# Fitting a helical minibinder to a glycine-rich loop and its surroundings

A glycine-rich loop poses an awkward chemical problem: it has few side chains to grip, and much of its surface is polar backbone that water already solvates well. At this site, such a loop lies between strands bearing phenylalanines and a helix bearing a tryptophan and acidic residues. The target is a dinitrogenase iron-molybdenum cofactor biosynthesis domain-containing protein from Anaerolineae, possibly just one domain of it, and the binder is an 82-residue minibinder.

Target sequence: MKIAVSSKGAGLGAWMEPNLAKCGFLMIVDKGRDFKAIENKLDEITLAKTAIAEGVDALIAGKIDEPARNLLRQNGIQIYKAQNGSVWELIDQLSEGKLSIMD

Starting binder: QEEEKEEKKKMVRQMLSNLQARLNRIKREGEKLSEIDYRIFIDDFEFISEIFEKHPELREEFLKEFKKLFREFLKLYLKARQ

The predicted pose of the binder on its target:
Amino acid sequence: MKIAVSSKGAGLGAWMEPNLAKCGFLMIVDKGRDFKAIENKLDEITLAKTAIAEGVDALIAGKIDEPARNLLRQNGIQIYKAQNGSVWELIDQLSEGKLSIMD
Amino acid sequence: QEEEKEEKKKMVRQMLSNLQARLNRIKREGEKLSEIDYRIFIDDFEFISEIFEKHPELREEFLKEFKKLFREFLKLYLKARQ
Repeated sequence: MKIAVSSKGAGLGAWMEPNLAKCGFLMIVDKGRDFKAIENKLDEITLAKTAIAEGVDALIAGKIDEPARNLLRQNGIQIYKAQNGSVWELIDQLSEGKLSIMD
Repeated sequence: QEEEKEEKKKMVRQMLSNLQARLNRIKREGEKLSEIDYRIFIDDFEFISEIFEKHPELREEFLKEFKKLFREFLKLYLKARQ
């Protein structure tokens, strides 16, 4: 299971950024250990396309504008809502079923 | 409280292990510390430090390992600034 997380920083201890469009990095995390940090250099749609190209199963953010949200869902990516926490903690919360799906 | 402490203990242990592995790889490959690597170390050291503030017993348990990693990271950081 591969997860994208909207993050302010690049480490697993970095705090999430609720607004995907404003993240510093899109974190791509595999099985809670292996990861890469992809810098947000353009826009929210590009981040969504990046998550799709990376083959993530889920994405964690607090807010995603409709175009990116629709693109993610059309590509089978489940979007989970979170407003607060480190990347590491959010991955654990997702695996424990503690995060709500973003409507 | 005890459940939260045990959860944080497991997290600190795993994060320190991950940081050590990343440090070892950077040294083995003869590479400078990249800007992304720098960011990773800083983010994780800050996060662990916050855990230590809330759980002094975890600080006592892991401080030697934390300081050793931090000093090794600083050596790589200073080398990258030459």

Every structure and binding effect described here is computed, not measured.

At the start, the binder's first helix lays Met11, Gln14 and Met15 against target Trp88, while its Lys8 pairs with target Glu89. The second helix runs Arg39, Ile40, Asp43, Asp44 and Phe47 along the target loop around Gly11. Each variant makes a single substitution in the parent, meaning the best design so far, and is compared with it.

## Around target Glu89

Phe47→Met, in the binder's second helix, is predicted to bind far worse. The phenyl ring reaches from Gly13 and Trp15 of the target loop across to target Ser86 and Glu89. Methionine keeps the loop contacts but loses the other side. A flexible, nonpolar chain apparently cannot stand in for a broad, flat ring here.

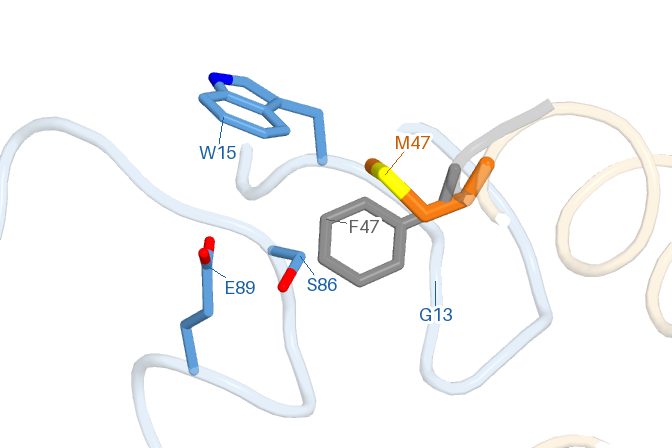
Phe47→Met beside target Gly13, Trp15, Ser86 and Glu89, with the old side chain in gray, the new one in orange and target residues in blue. Only one of the repeated predictions is pictured each time, with dashes for its possible hydrogen bonds; some don't hold up in repeat predictions, and the text doesn't count them.

In the first helix, Lys8→Tyr leaves predicted binding about the same. The salt bridge to target Glu89 becomes a hydrogen bond, and binder Glu7 no longer sits near the like charge of target Asp92. A neutral polar partner seems acceptable to Glu89, but with no net gain, the parent keeps its lysine.

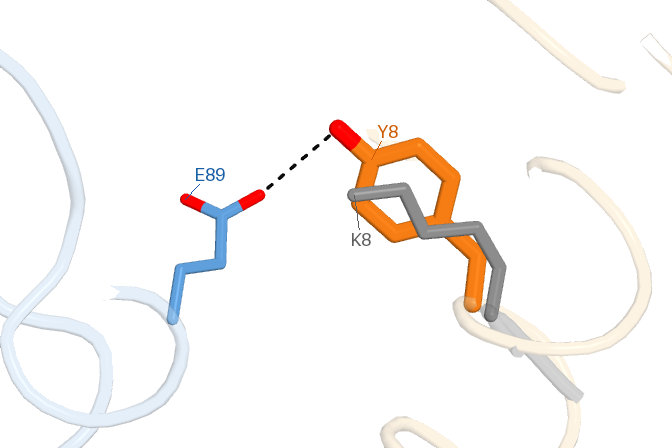
Lys8→Tyr next to target Glu89.

Phe47→His is predicted to impair binding severely. The imidazole lies against target Gly13 and Trp15 and adds a hydrogen bond to the Gly13 backbone, yet, like methionine, it loses Ser86 and Glu89. Elsewhere, binder Met15 leaves target Trp88 and binder Arg39 loses its hydrogen bond to the backbone of target Lys8. Separating binder Glu7 from target Asp92 does not compensate. The smaller, more polar ring probably fills this space too poorly to hold the binder in its seat.

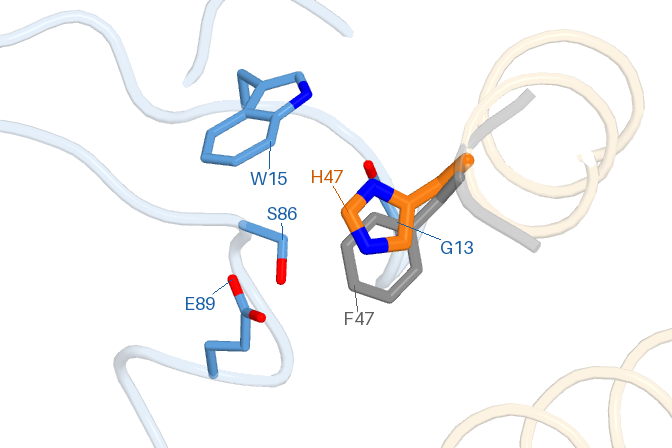
Phe47→His among target Gly13, Trp15, Ser86 and Glu89.

## The backbone at target Gly32 and Arg33

Asn18→Gln, farther along the first helix, is predicted to improve binding. Asparagine only grazes target Leu12, Arg33 and Trp88, whereas glutamine forms a hydrogen bond to the Arg33 backbone. The amide chemistry is unchanged, so the likely benefit is reach: an extra methylene brings the group within bonding distance. This variant becomes the parent.

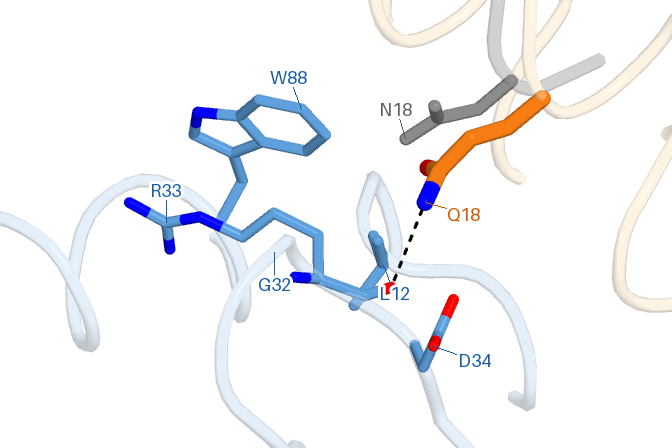
Asn18→Gln with target Leu12, Gly32, Arg33, Asp34 and Trp88.

A helical turn away, Gln14→Arg is predicted to bind worse. Both side chains rest on target Trp88, and arginine adds a hydrogen bond to the backbone of target Gly32, so the contacts do not explain the loss. Ordering and partly desolvating a long, charged side chain may cost more than the new bond returns. Gln14 stays.

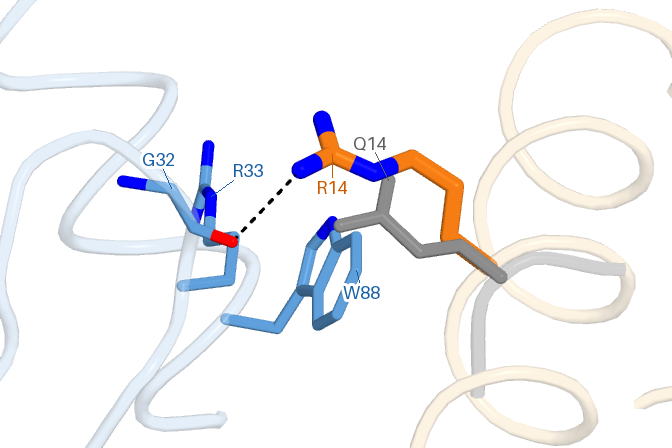
Gln14→Arg near target Gly32, Arg33 and Trp88.

## The aromatic flanks of the loop

With Arg39→Gln in the second helix, predicted binding is essentially unchanged. Arginine lies against target Ala10 and Phe25. Glutamine keeps only Ala10, while binder Asp43 picks up a contact with target Gly9. Either these changes offset each other or the charge and the Phe25 contact matter little. The parent retains arginine.

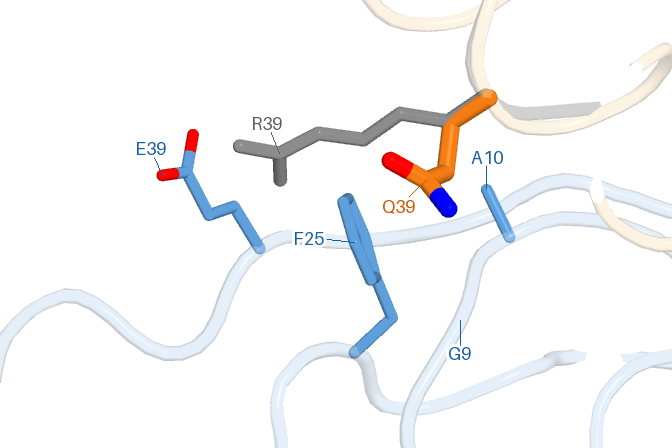
Arg39→Gln with target Gly9, Ala10, Phe25 and Glu39.

Met11→Ile, in the first helix, is predicted to bind better. Both residues sit against target Trp88, so no new partner accounts for the gain. Branched isoleucine has fewer conformations than methionine and may offer the indole a nonpolar surface at a lower cost in flexibility. The parent now carries Ile11 together with Gln18.

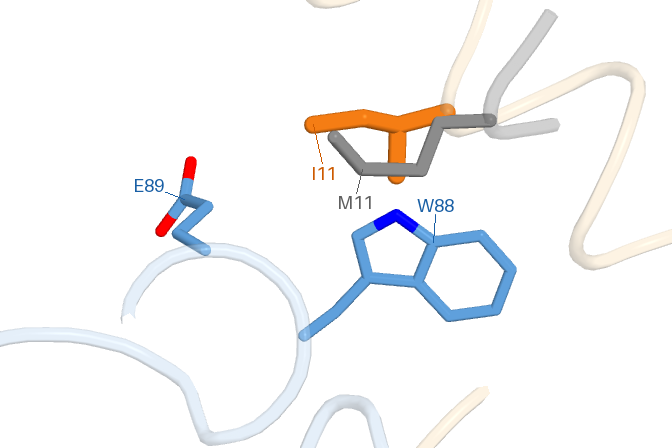
Met11→Ile beside target Trp88 and Glu89.

## The second helix along the loop

For Phe47→Tyr, the prediction is much worse binding. In the current parent, phenylalanine touches target Gly13, Ser86 and Glu89. With tyrosine the binder shifts, the ring ends up against target Phe35, and binder Asp43 loses contact with target Ala14. Since only a hydroxyl has been added, the original niche probably lacks either the room or a suitable polar partner for it. Taken with methionine and histidine, this suggests that neither hydrophobicity nor aromaticity alone is enough.

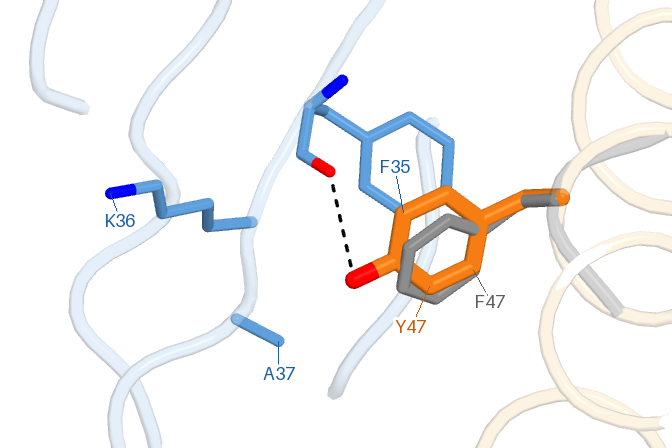
Phe47→Tyr with target Phe35, Lys36 and Ala37, the parent superimposed on the variant's pose.

Asp44→Thr is predicted to impair binding greatly. The aspartate sits against target Gly11 and hydrogen-bonds to the backbone of Leu12 and Gly13, a natural arrangement for a carboxylate facing a loop's NH groups. The threonine variant has no reliably modelled binding position, so its contacts cannot be described. A neutral, branched side chain presumably cannot reproduce the carboxylate's hold.

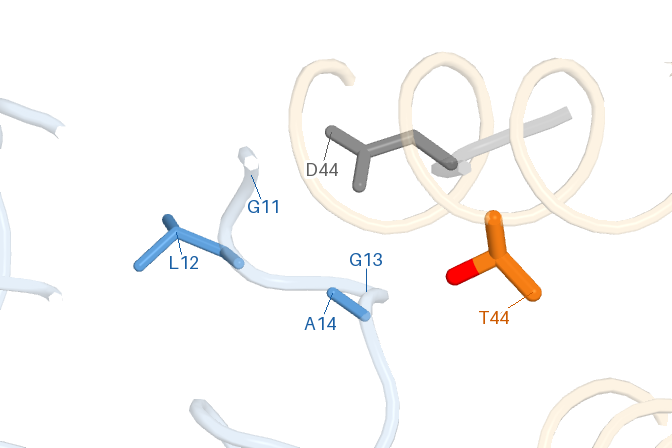
Asp44→Thr at target Gly11, Leu12, Gly13 and Ala14.

Near the beginning of the second helix, Ile36→Thr is predicted to bind worse. Either residue merely brushes target Ala10 and Ala37, which leaves the result without a clear structural explanation. Isoleucine might provide some nonpolar cover at the rim or support the binder's own fold, and it is retained.

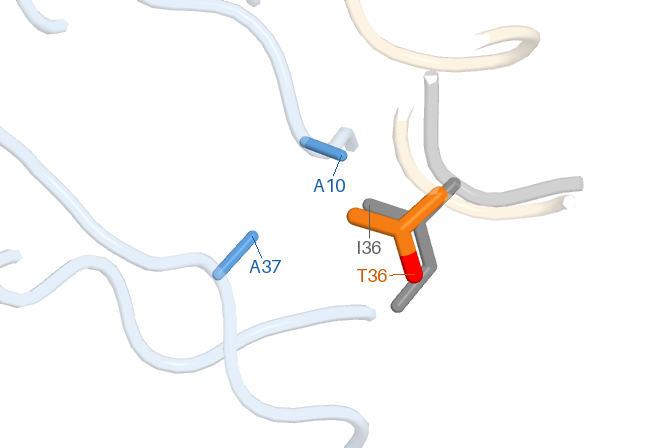
Ile36→Thr near target Ala10 and Ala37.

Ser49→Lys, later in the same helix, makes no appreciable difference to predicted binding. Neither side chain keeps a consistent contact with the target, so the added length and charge are probably accommodated away from the interface. The substitution is not carried forward.

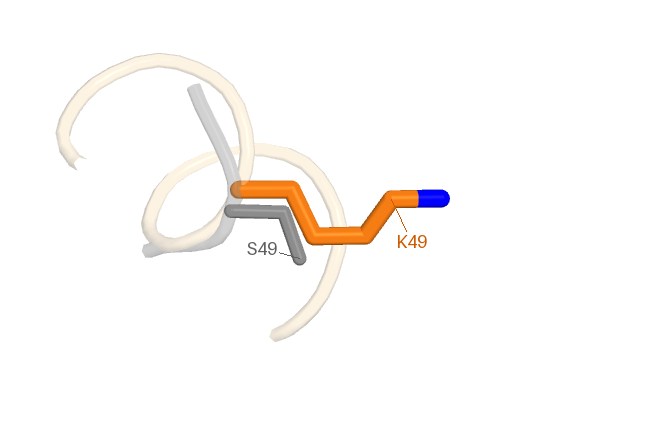
Ser49→Lys, with no target residue near enough to be drawn.

## The acidic helix and the neighboring loop

Lys8→Glu, in the first helix, is predicted to impair binding. The salt bridge with target Glu89 gives way to a close approach between negative charges. Because neutral tyrosine is tolerated at this position, the penalty more likely reflects repulsion, or the loss of a hydrogen-bond donor, than a strict need for positive charge.

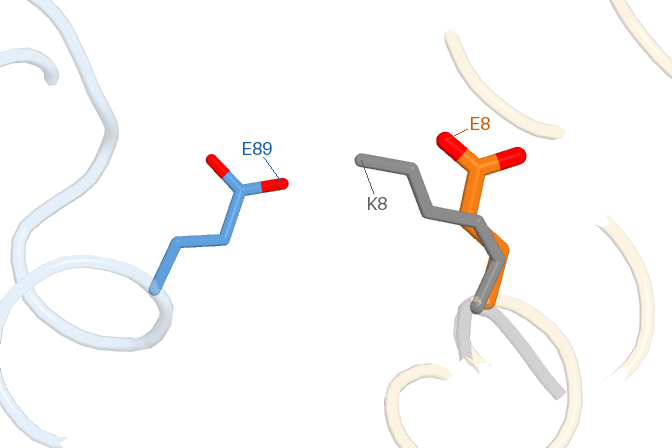
Lys8→Glu opposite target Glu89.

The Asp44→Ser variant is predicted to bind far worse. The parent's contact with target Gly11 and hydrogen bonds to the Leu12 and Gly13 backbone have no dependable counterpart, because the variant cannot be placed with confidence. Serine is unbranched, so threonine's branching is unlikely to be the whole problem. A short side chain with a hydroxyl seems a poor replacement for this carboxylate.

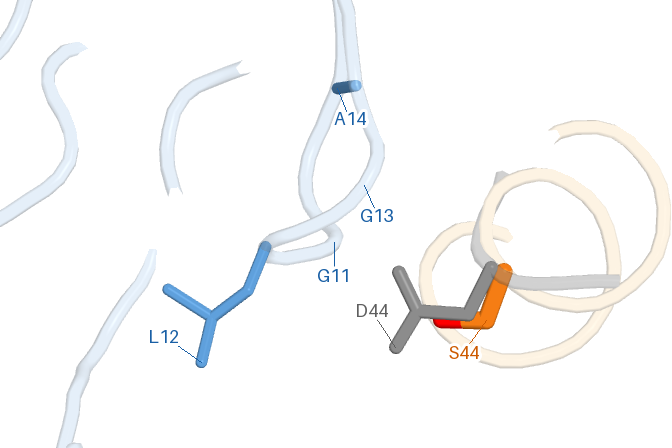
Asp44→Ser with target Gly11, Leu12, Gly13 and Ala14, the variant superimposed on the parent's pose.

At the adjacent binder position, Asp43→Gly brings a large predicted loss of binding. Aspartate hydrogen-bonds to the backbone of target Ala10 and Gly11 and rests against Ala14. With glycine the binder adopts a different pose, in which this position only skims target Leu12, Arg33 and Phe35. The aspartate probably helps set the helix's register along the loop, although glycine may also destabilize the helix itself.

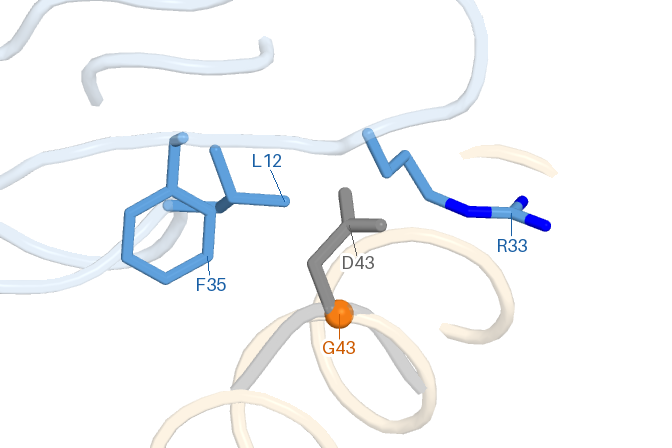
Asp43→Gly with target Leu12, Arg33 and Phe35, the parent superimposed on the variant's pose.

Back in the first helix, Ile11→Arg is predicted to impair binding sharply. Arginine still lies against target Trp88 and adds salt bridges to target Glu89 and Asp92, while binder Arg39 loses contact with target Phe25. Those contacts alone would hardly suggest such a loss. One plausible reading is that a partly buried guanidinium pays more in desolvation than the salt bridges recover, which fits the better showing of both methionine and isoleucine. Ile11 remains.

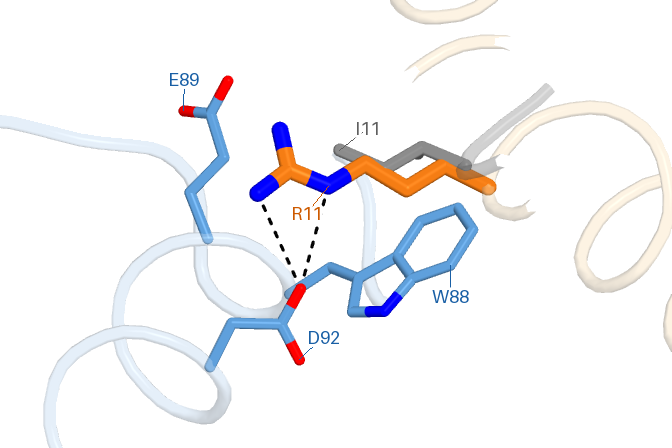
Ile11→Arg with target Trp88, Glu89 and Asp92.

## Between the loop and target Phe35

Ile40→Glu, in the second helix, is predicted to bind much worse. Isoleucine fits against target Ala10, Gly11 and Phe35, linking the loop to the neighboring strand, whereas the glutamate variant has no well-defined bound arrangement. The likely cause is the exchange of snug nonpolar packing for a charge that needs water or a polar partner.

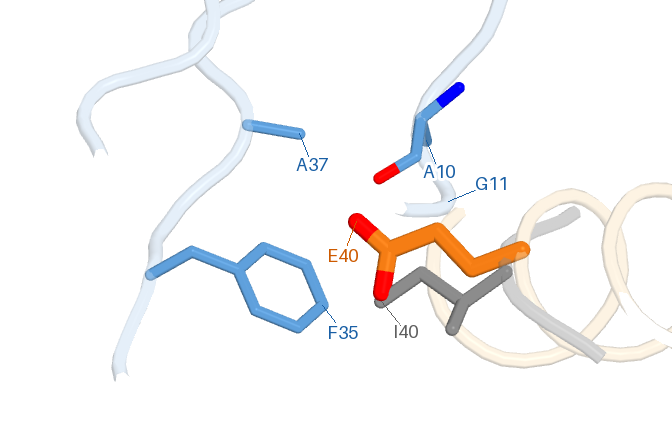
Ile40→Glu with target Ala10, Gly11, Phe35 and Ala37, the variant superimposed on the parent's pose.

In the first helix, Arg22→Ala is predicted to impair binding heavily. Arginine makes only glancing contact with target Phe35, but alanine settles against that ring as the binder shifts. Binder Gln18 loses its hydrogen bond to target Arg33, binder Asp43 loses its bond to target Ala10, and binder Arg39 leaves target Phe25. The long side chain may act as a spacer or brace for the original orientation, a role that its slight direct contact would not reveal.

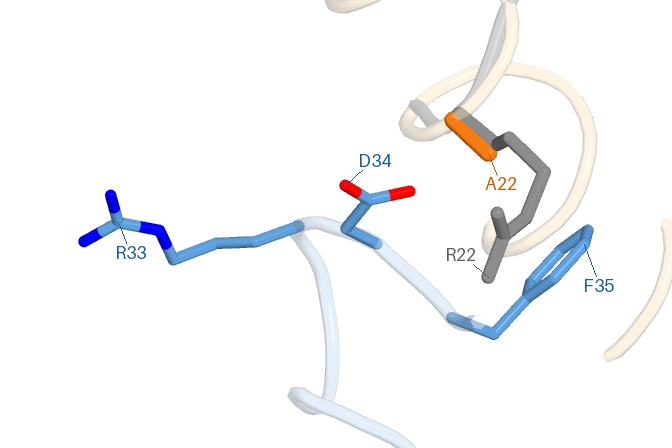
Arg22→Ala with target Arg33, Asp34 and Phe35, the parent superimposed on the variant's pose.

Asp44→Glu is predicted to bind far worse. Where aspartate nestles against target Gly11 and bonds to the Leu12 and Gly13 backbone, glutamate yields no trustworthy model of the complex. The charge is preserved, so the extra methylene probably carries the carboxylate beyond its backbone partners. Together with threonine and serine, this points to a need for both the carboxylate and its short reach.

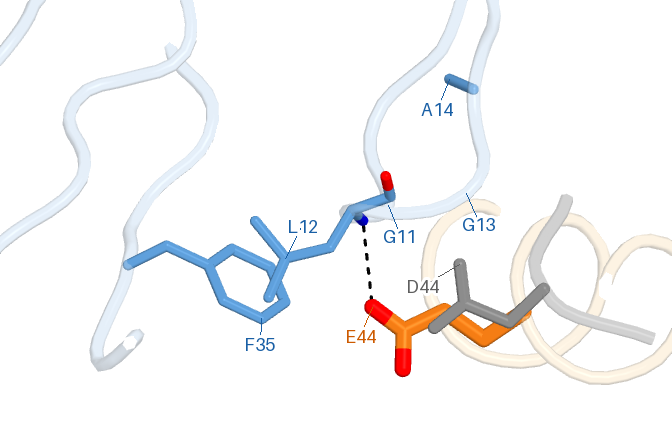
Asp44→Glu beside target Gly11, Leu12, Gly13, Ala14 and Phe35.

## The interface as a whole

The best design carries Asn18→Gln and Met11→Ile. It is predicted to bind far better than the starting binder, and its interface is modelled with confidence.

Final binder: QEEEKEEKKKIVRQMLSQLQARLNRIKREGEKLSEIDYRIFIDDFEFISEIFEKHPELREEFLKEFKKLFREFLKLYLKARQ

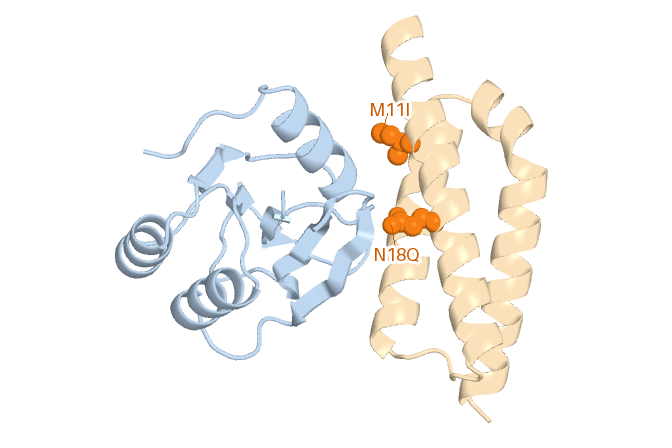
The whole final complex, with the target in pale blue, the binder in pale orange and the substituted side chains, Ile11 and Gln18, as orange spheres.

The predictions favor a binder that meets the target loop's backbone with short carboxylates: Asp43 for target Ala10 and Gly11, and Asp44 for target Leu12 and Gly13. Nonpolar side chains flank them, with binder Ile40 against target Phe35 and binder Phe47 spanning from the loop to target Ser86 and Glu89. Every substitution tried at these positions carries a large predicted penalty, even the conservative Asp44→Glu and Phe47→Tyr.

On the first helix, the predictions favor nonpolar, branched Ile11 against target Trp88, accompanied by Gln14 and Met15. Binder Gln18 reaches the backbone of target Arg33 and, in the final model, also touches Trp88. Position 8 accepts lysine or tyrosine as a partner for target Glu89. On the second helix, positions 39 and 49 tolerate the changes tried.

The models argue against an acid at binder position 8 or 40, and against arginine at 11 or 14, however attractive its new polar contacts look. They also favor keeping binder Arg22 and Ile36, since trimming either is predicted to impair binding even though both hardly touch the target.